# Designing a minibinder against UPF0235 protein EON61_02940

The target is UPF0235 protein EON61_02940, from unclassified Alphaproteobacteria.

Target sequence: MTTPCWRLVPGGAELRVRAQPNASKDAIEGQGEDASGQTYLKVRVRAVPEKGKANAAIEKLLARALGLAGSAVAIEKGETQRIKTVRISADGSIGAAIQALLDARDDR

Starting binder sequence: HLSEEEKKKIKKLMAKLREAISELEKEGDKENAEKLKEMLSFMAKQLYGRSPNPRPSLRSYLNFLKTYKEQYKGDKTFAAAIEKILKEVEQ

Here is the predicted structure of the unmutated complex.
Amino acid sequence: MTTPCWRLVPGGAELRVRAQPNASKDAIEGQGEDASGQTYLKVRVRAVPEKGKANAAIEKLLARALGLAGSAVAIEKGETQRIKTVRISADGSIGAAIQALLDARDDR
Amino acid sequence: HLSEEEKKKIKKLMAKLREAISELEKEGDKENAEKLKEMLSFMAKQLYGRSPNPRPSLRSYLNFLKTYKEQYKGDKTFAAAIEKILKEVEQ
Repeated sequence: MTTPCWRLVPGGAELRVRAQPNASKDAIEGQGEDASGQTYLKVRVRAVPEKGKANAAIEKLLARALGLAGSAVAIEKGETQRIKTVRISADGSIGAAIQALLDARDDR
Repeated sequence: HLSEEEKKKIKKLMAKLREAISELEKEGDKENAEKLKEMLSFMAKQLYGRSPNPRPSLRSYLNFLKTYKEQYKGDKTFAAAIEKILKEVEQ
């Protein structure tokens, strides 16, 4: 049984993301998995991986995709790493939207 | 863009959620009923509203329910309610 890349927490959700900066486009690319079975949401941004630029782009992309204000999405851990923990401030139904992002490539 | 066939299946899931909510309320389990009401409200907004978000497929809703059940597996009443919904929708 693999651990999901998101979980509900008081006041919202935590979501594990793998980020690729310097990409040709901003995109959410569905669920990925590493060799250990750890899963994450794949995210690409055009922004360079300099001092917060890529992180801000990731937060903005996720907030838009989830229908939330920009302030509702914040990187909580892994600010300088490709694997990041993102905190999302919303009610528990946000899990359905997160799951839709994880499933997007499988449905398309 | 969801097909009319998939919309019908999503409406069937919504009906099963309503049944589960009613059963939880009869048992006085207001907190778990509210969790399912939140999901139902979200589904209605995606199906009938003008949401800018991608509209989740039936598969996405079922995968959400499976994750939700796993996260709340210590709450046997809630987990059982979700499992019943999944069995009735997935056959």

All structures and outcomes here are computed predictions, unconfirmed by experiment.

## The binder's third helix and its neighbours

Trial 1 makes P56→S, F64→G and Y72→M in the starting binder, our first baseline. My prediction is that they greatly weaken binding. In the baseline, F64 on helix 3 lies against target W6, G95, A96 and Q99, loop residue P56 rests on target A100, and Y72 grazes target L8. The variant cannot be placed reliably on the target. Removing the broad aromatic contact of F64 is a plausible cause, though the other mutations may contribute.

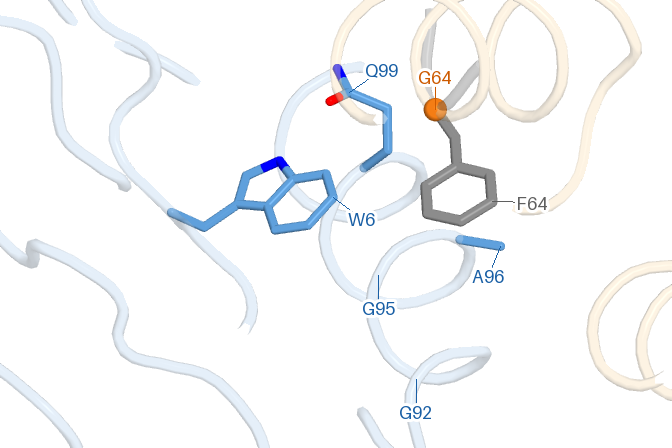
F64→G, with the variant laid onto the baseline pose, showing the old side chain in gray, the new residue in orange and target W6, G95, A96 and Q99 in blue. These views use one predicted model apiece and draw its polar contacts as dashes; the text follows the consensus of the predictions, so the two can differ.

Trial 2 pairs P56→T with R59→Y. For this variant, predicted binding deteriorates sharply. Binder R59 forms a salt bridge with target D106, which neutral tyrosine cannot reproduce, while threonine brings a hydroxyl to the spot where proline meets the methyl group of target A100. Either change could explain why no dependable pose emerges.

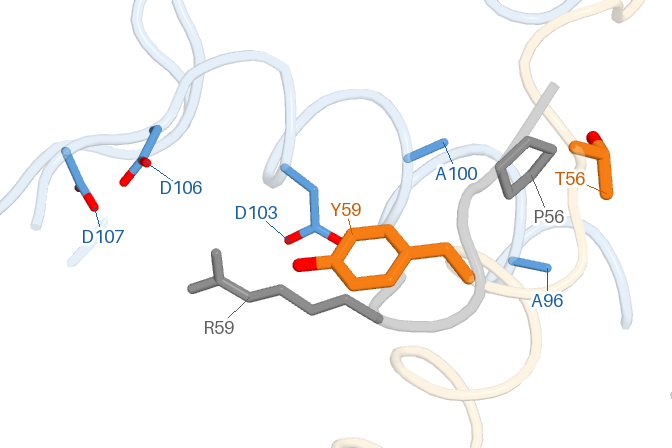
R59→Y and P56→T, with target A96, A100, D103 and D106.

Trial 3 makes F64→Y and E70→Q. Against the baseline, the pair is expected to lose heavily on binding. Binder E70 starts out touching target M1, but the variant's contacts are too uncertain to read. Tyrosine adds only a hydroxyl to F64, so the site beside target W6 and G95 may lack room or a partner for that group.

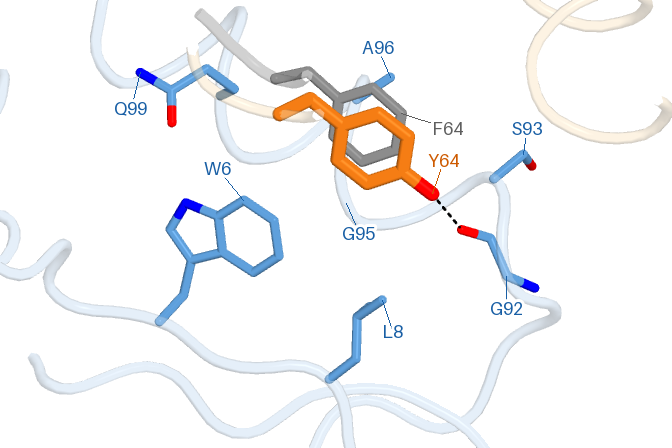
F64→Y among target W6, L8, G95, A96 and Q99.

Trial 4 combines P56→W, S57→R and R59→H. I expect these to weaken binding greatly. Binder S57 has no stable contact to lose, but tryptophan is much bulkier than the proline on target A100, and histidine is a short, mostly neutral substitute for the arginine paired with target D106. Crowding and lost charge may both lie behind the uncertain docking.

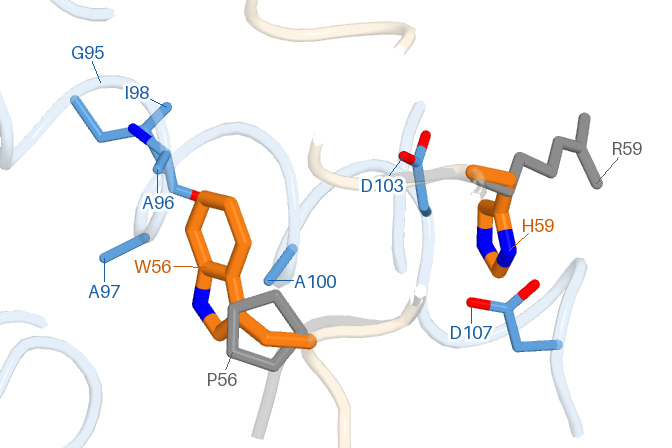
P56→W and R59→H overlaid on the baseline pose, near target A96, A100, D103 and D107.

Trial 5 makes F42→L and S60→F. Modelled binding of this variant deteriorates badly, and no convincing complex forms. In the baseline, F42 on helix 2 covers target S93, A96 and A97, while S60 sits against target A100 and hydrogen-bonds to target D103. Leucine offers less surface than a ring, and phenylalanine at 60 both removes the hydroxyl and probably overfills a tight space.

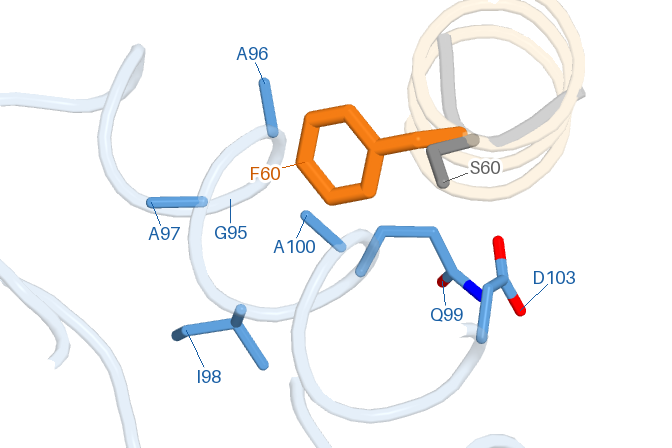
S60→F overlaid on the baseline pose, facing target A96, Q99, A100 and D103.

Trial 6 combines K66→R, T67→G and Y68→L. Against the baseline, the set wins by a wide margin on predicted binding. Binder Y68 meets only target L8, whereas leucine reaches both W6 and L8. Glycine gives up most of threonine's contact with target P4 and W6, and R66 brushes target M1, where lysine has no steady partner.

Elsewhere, binder E38 gains packing against target D91 and a hydrogen bond to the target's G92 backbone, and P56 adds a contact with target A96. Smaller side chains at 67 and 68 may let the binder settle more closely, although no single mutation can be credited. All three enter the baseline.

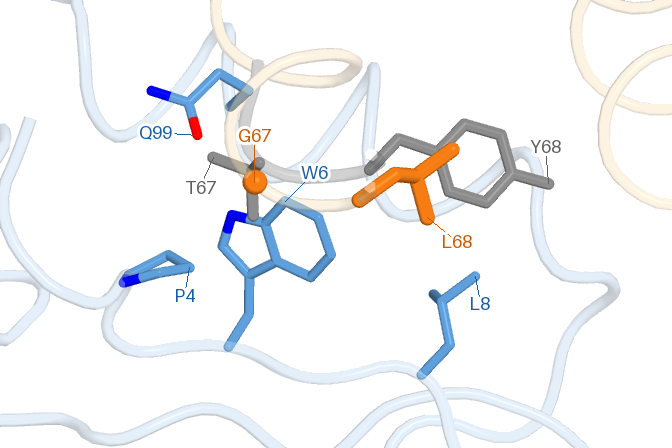
T67→G and Y68→L, with target P4, W6, L8 and Q99.

## The face formed by helices 2 and 3

Trial 7 makes E38→Y and F64→K. My prediction is that binding weakens severely. Tyrosine replaces the glutamate that reaches target D91 and G92, and lysine puts a charge where a ring covers target W6, G95 and A96. Burying that charge is probably costly, but the variant gives no trustworthy pose in which to check.

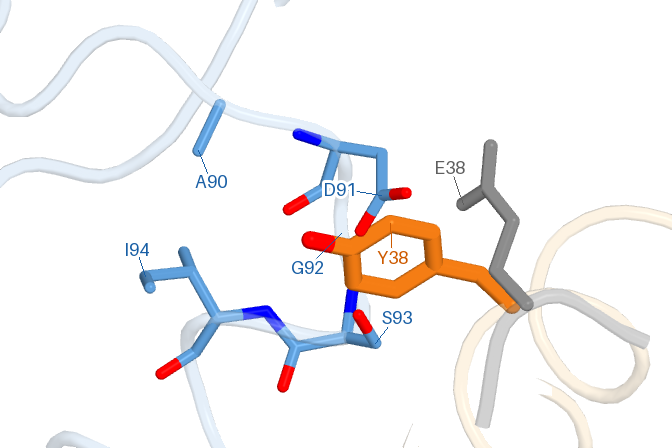
E38→Y overlaid on the baseline pose, beside target D91, G92 and S93.

Trial 8 pairs S60→R with Y61→F. For this variant, computed binding falls steeply, and the binder adopts a different pose. Position 60 leaves target A100 and D103 and merely skims target D91, while F61 lacks tyrosine's contact with target A96. Together with trial 5, this suggests that a large residue does not fit at 60, though both trials carry a second mutation.

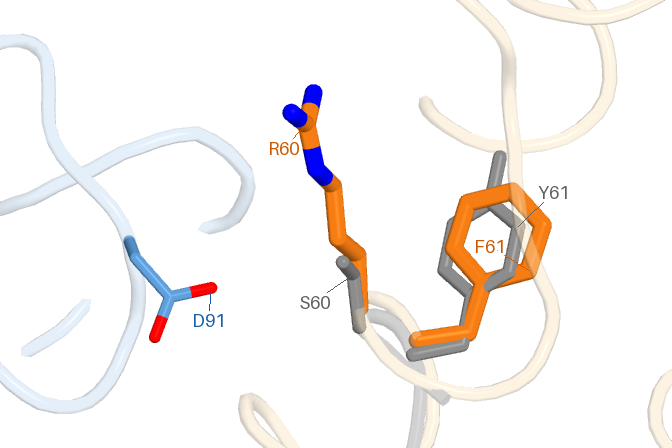
S60→R and Y61→F, with the old binder laid onto the new pose and target D91 drawn.

## The connecting loop and the flanks of the interface

Trial 9 makes N53→V and L68→Y. Against the baseline, the pair is predicted to lose by a large margin. Binder N53 lightly touches target A65, L66 and G67, and valine makes a firmer contact with L66. However, the restored tyrosine keeps target L8 without W6, and binder E38 loses its hold on target D91 and G92. This reverses several gains of trial 6, hinting that position 68 affects how the whole binder sits.

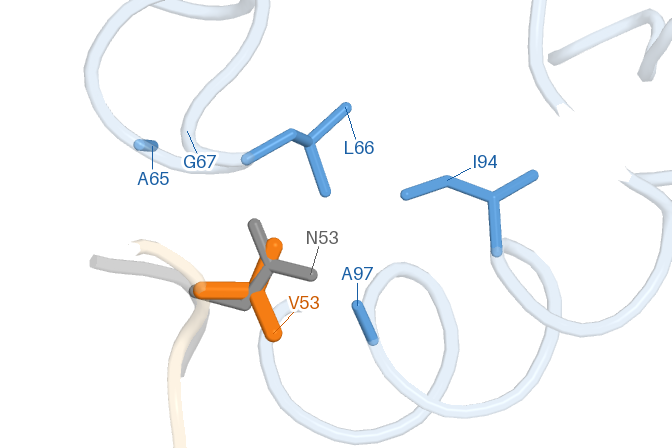
N53→V beside target A65, L66, G67 and A97.

Trial 10 combines A44→D, N53→A and L68→M. I expect these to leave binding about unchanged, and the baseline stays. Position 44 makes no lasting contact either way, and alanine at 53 skims the same target residues as asparagine. Methionine keeps target L8 but loses W6, while binder F64 picks up target L8. A flexible nonpolar side chain seems tolerable at 68, unless opposing effects are cancelling.

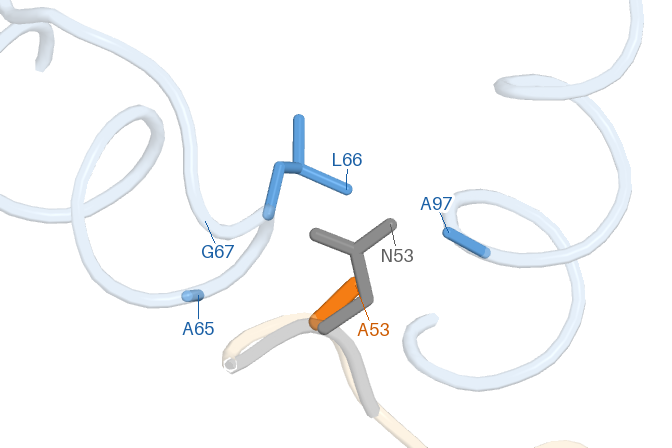
N53→A beside target A65, L66, G67 and A97.

Trial 11 makes P52→K and P56→V. For this variant, predicted binding improves, and both mutations join the baseline. Neither residue at 52 contacts the target steadily here, and valine at 56 keeps target A100 while giving up A96. The contacts do not explain the gain. Proline restricts the backbone, so replacing two of them may let the loop take a more suitable shape.

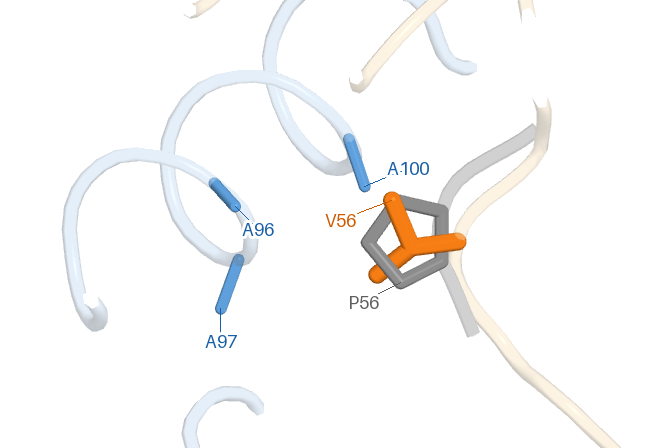
P56→V facing target A96, A97 and A100.

Trial 12 combines E38→N, M39→D and R59→K. Against the baseline, the set loses on modelled binding. Asparagine removes a negative charge close to target D91, but also gives up the packing there and the hydrogen bond to target G92. Position 39 still just grazes target S93. Binder R59 now lies against target D103, whereas lysine only brushes D103 and D107.

Although binder V56 gains target A96, F42 loses target A96 and A97, and L68 loses target W6. These losses appear to outweigh any relief of repulsion.

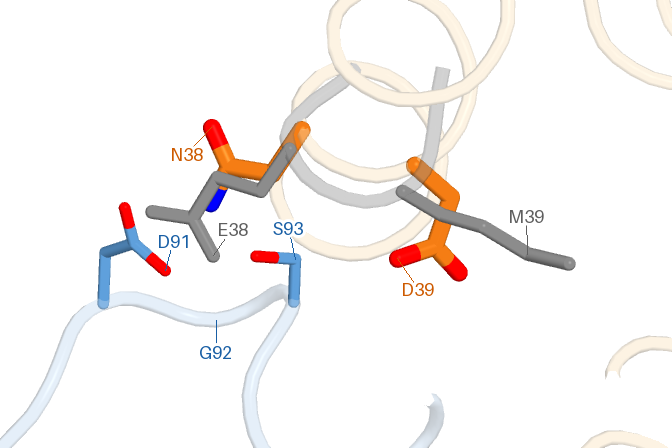
E38→N and M39→D, with target D91, G92 and S93.

Trial 13 makes E38→F and Q71→L. My prediction is that binding weakens greatly. Binder Q71 lies along target R7 and L8 and hydrogen-bonds to the L8 backbone, much as E38 does at target G92. Neither nonpolar replacement can make such a bond. Losing an anchor on each flank may be why the binder finds no reliable position.

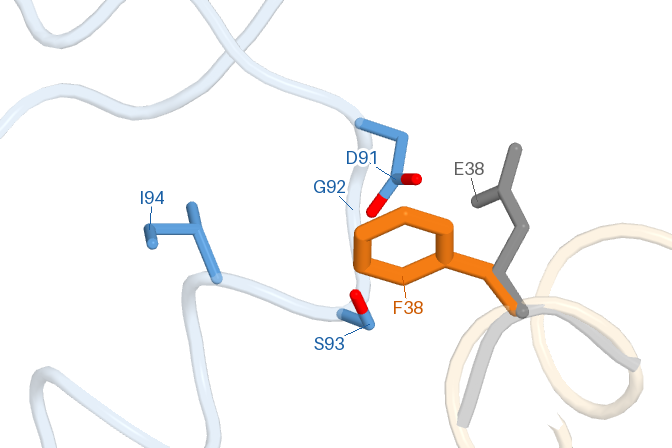
E38→F overlaid on the baseline pose, near target D91, G92, S93 and I94.

Trial 14 combines R55→F, R59→E and E70→Y. For this variant, binding is expected to deteriorate sharply. In the baseline, R55 skims target A100, R59 meets target D103, and E70 now rests on target P4. The new arrangement is unresolved, but glutamate at 59 would face an acidic stretch of the target, making repulsion a reasonable suspect alongside the two added rings.

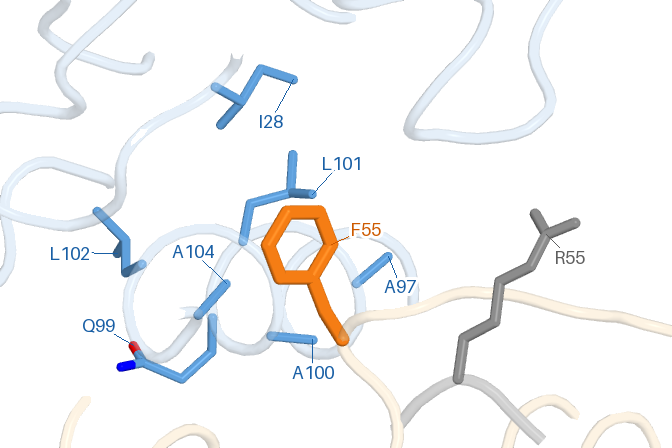
R55→F overlaid on the baseline pose, with target A97, A100, L101 and A104.

## The centre of the interface and its rim

Trial 15 pairs F64→H with L68→Y. Against the baseline, these lose heavily on predicted binding and leave the pose in doubt. Histidine keeps a ring at 64, but a smaller, more polar one that probably suits target W6, G95 and A96 less well. Tyrosine also displaces the leucine that spans target W6 and L8, so histidine cannot take all the blame.

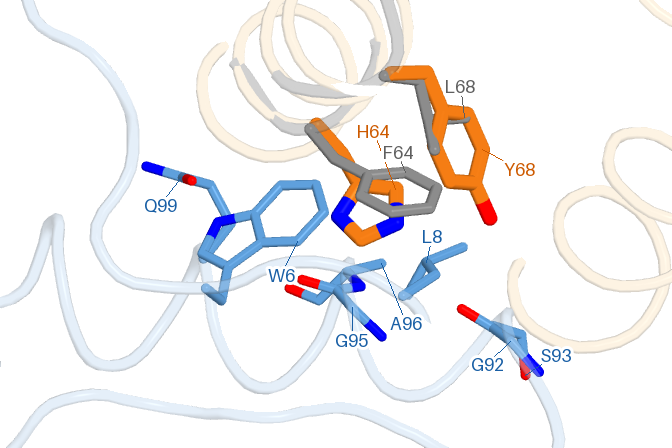
F64→H and L68→Y overlaid on the baseline pose, with target W6, L8, G95, A96 and Q99.

Trial 16 makes N63→D and F64→G. I expect the pair to weaken binding severely. Binder N63 touches target Q99 and hydrogen-bonds to target D103, so aspartate would swap a hydrogen-bond donor for a like charge. Glycine again strips the ring from beside target W6 and A96. Either could account for the lack of a credible complex.

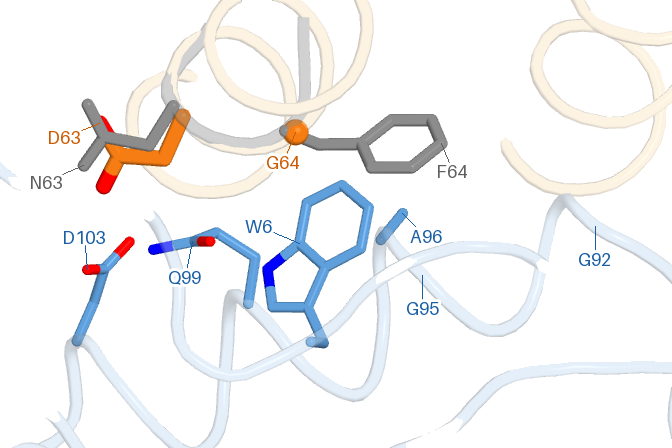
F64→G and N63→D overlaid on the baseline pose, with target W6, A96, Q99 and D103.

Trial 17 makes Y48→S and N53→A. For this variant, predicted binding improves, and both mutations are kept. Position 48 has no steady target contact before or after. Binder N53 has none in this baseline either, while alanine lightly touches target L66, G67 and A97. Such faint contacts hardly explain the gain, and N53→A also appears in the tie of trial 10, so Y48→S or the altered loop may matter.

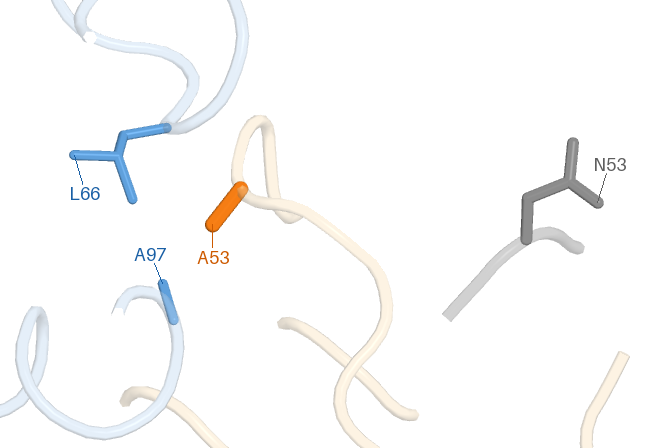
N53→A, with the old binder laid onto the new pose, near target L66 and A97.

## The interface as a whole

The best design comes from trial 17 and carries Y48→S, P52→K, N53→A, P56→V, K66→R, T67→G and Y68→L. Its predicted binding is far better than the starting binder's, and its interface is modelled with confidence.

Final binder sequence: HLSEEEKKKIKKLMAKLREAISELEKEGDKENAEKLKEMLSFMAKQLSGRSKAPRVSLRSYLNFLRGLKEQYKGDKTFAAAIEKILKEVEQ

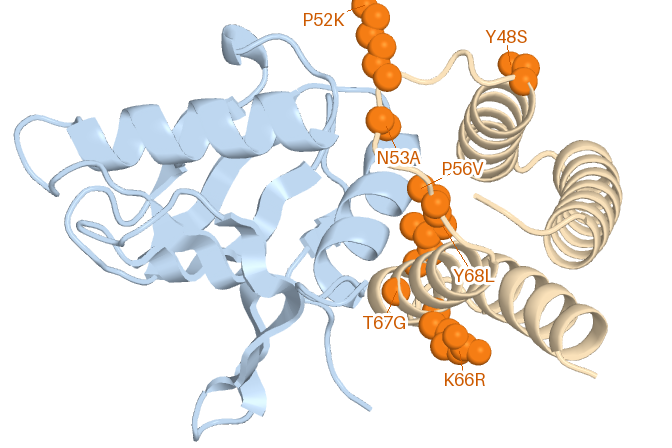
The final complex, with the target in pale blue, the binder in pale orange and the side chains that differ from the start as orange spheres.

The predictions favor a nonpolar centre laid over the small residues of the target's helix. Binder F42 covers target S93, A96 and A97, Y61 meets target A96, and F64 spans target W6, G95, A96 and Q99. Beside them, an aliphatic residue at 68, leucine in the best design, suits target W6 and L8, with glycine at 67. In the loop, V56 rests on target A100, P54 on target L66 and A97, and K52 now on target G67.

Around that centre, they favor polar side chains with specific partners: E38 and Q71 for the target backbone at G92 and L8, and a small S60, a neutral N63 and a long, positive R59 for target D103.

Because every trial changes several residues, preferences at single positions remain inferences. With that caution, the predictions argue against glycine or more polar side chains at 64, bulk at 60, tyrosine at 68, replacing arginine at 59, adding acids opposite target D103, and trading the hydrogen bonds at 38 and 71 for nonpolar surface.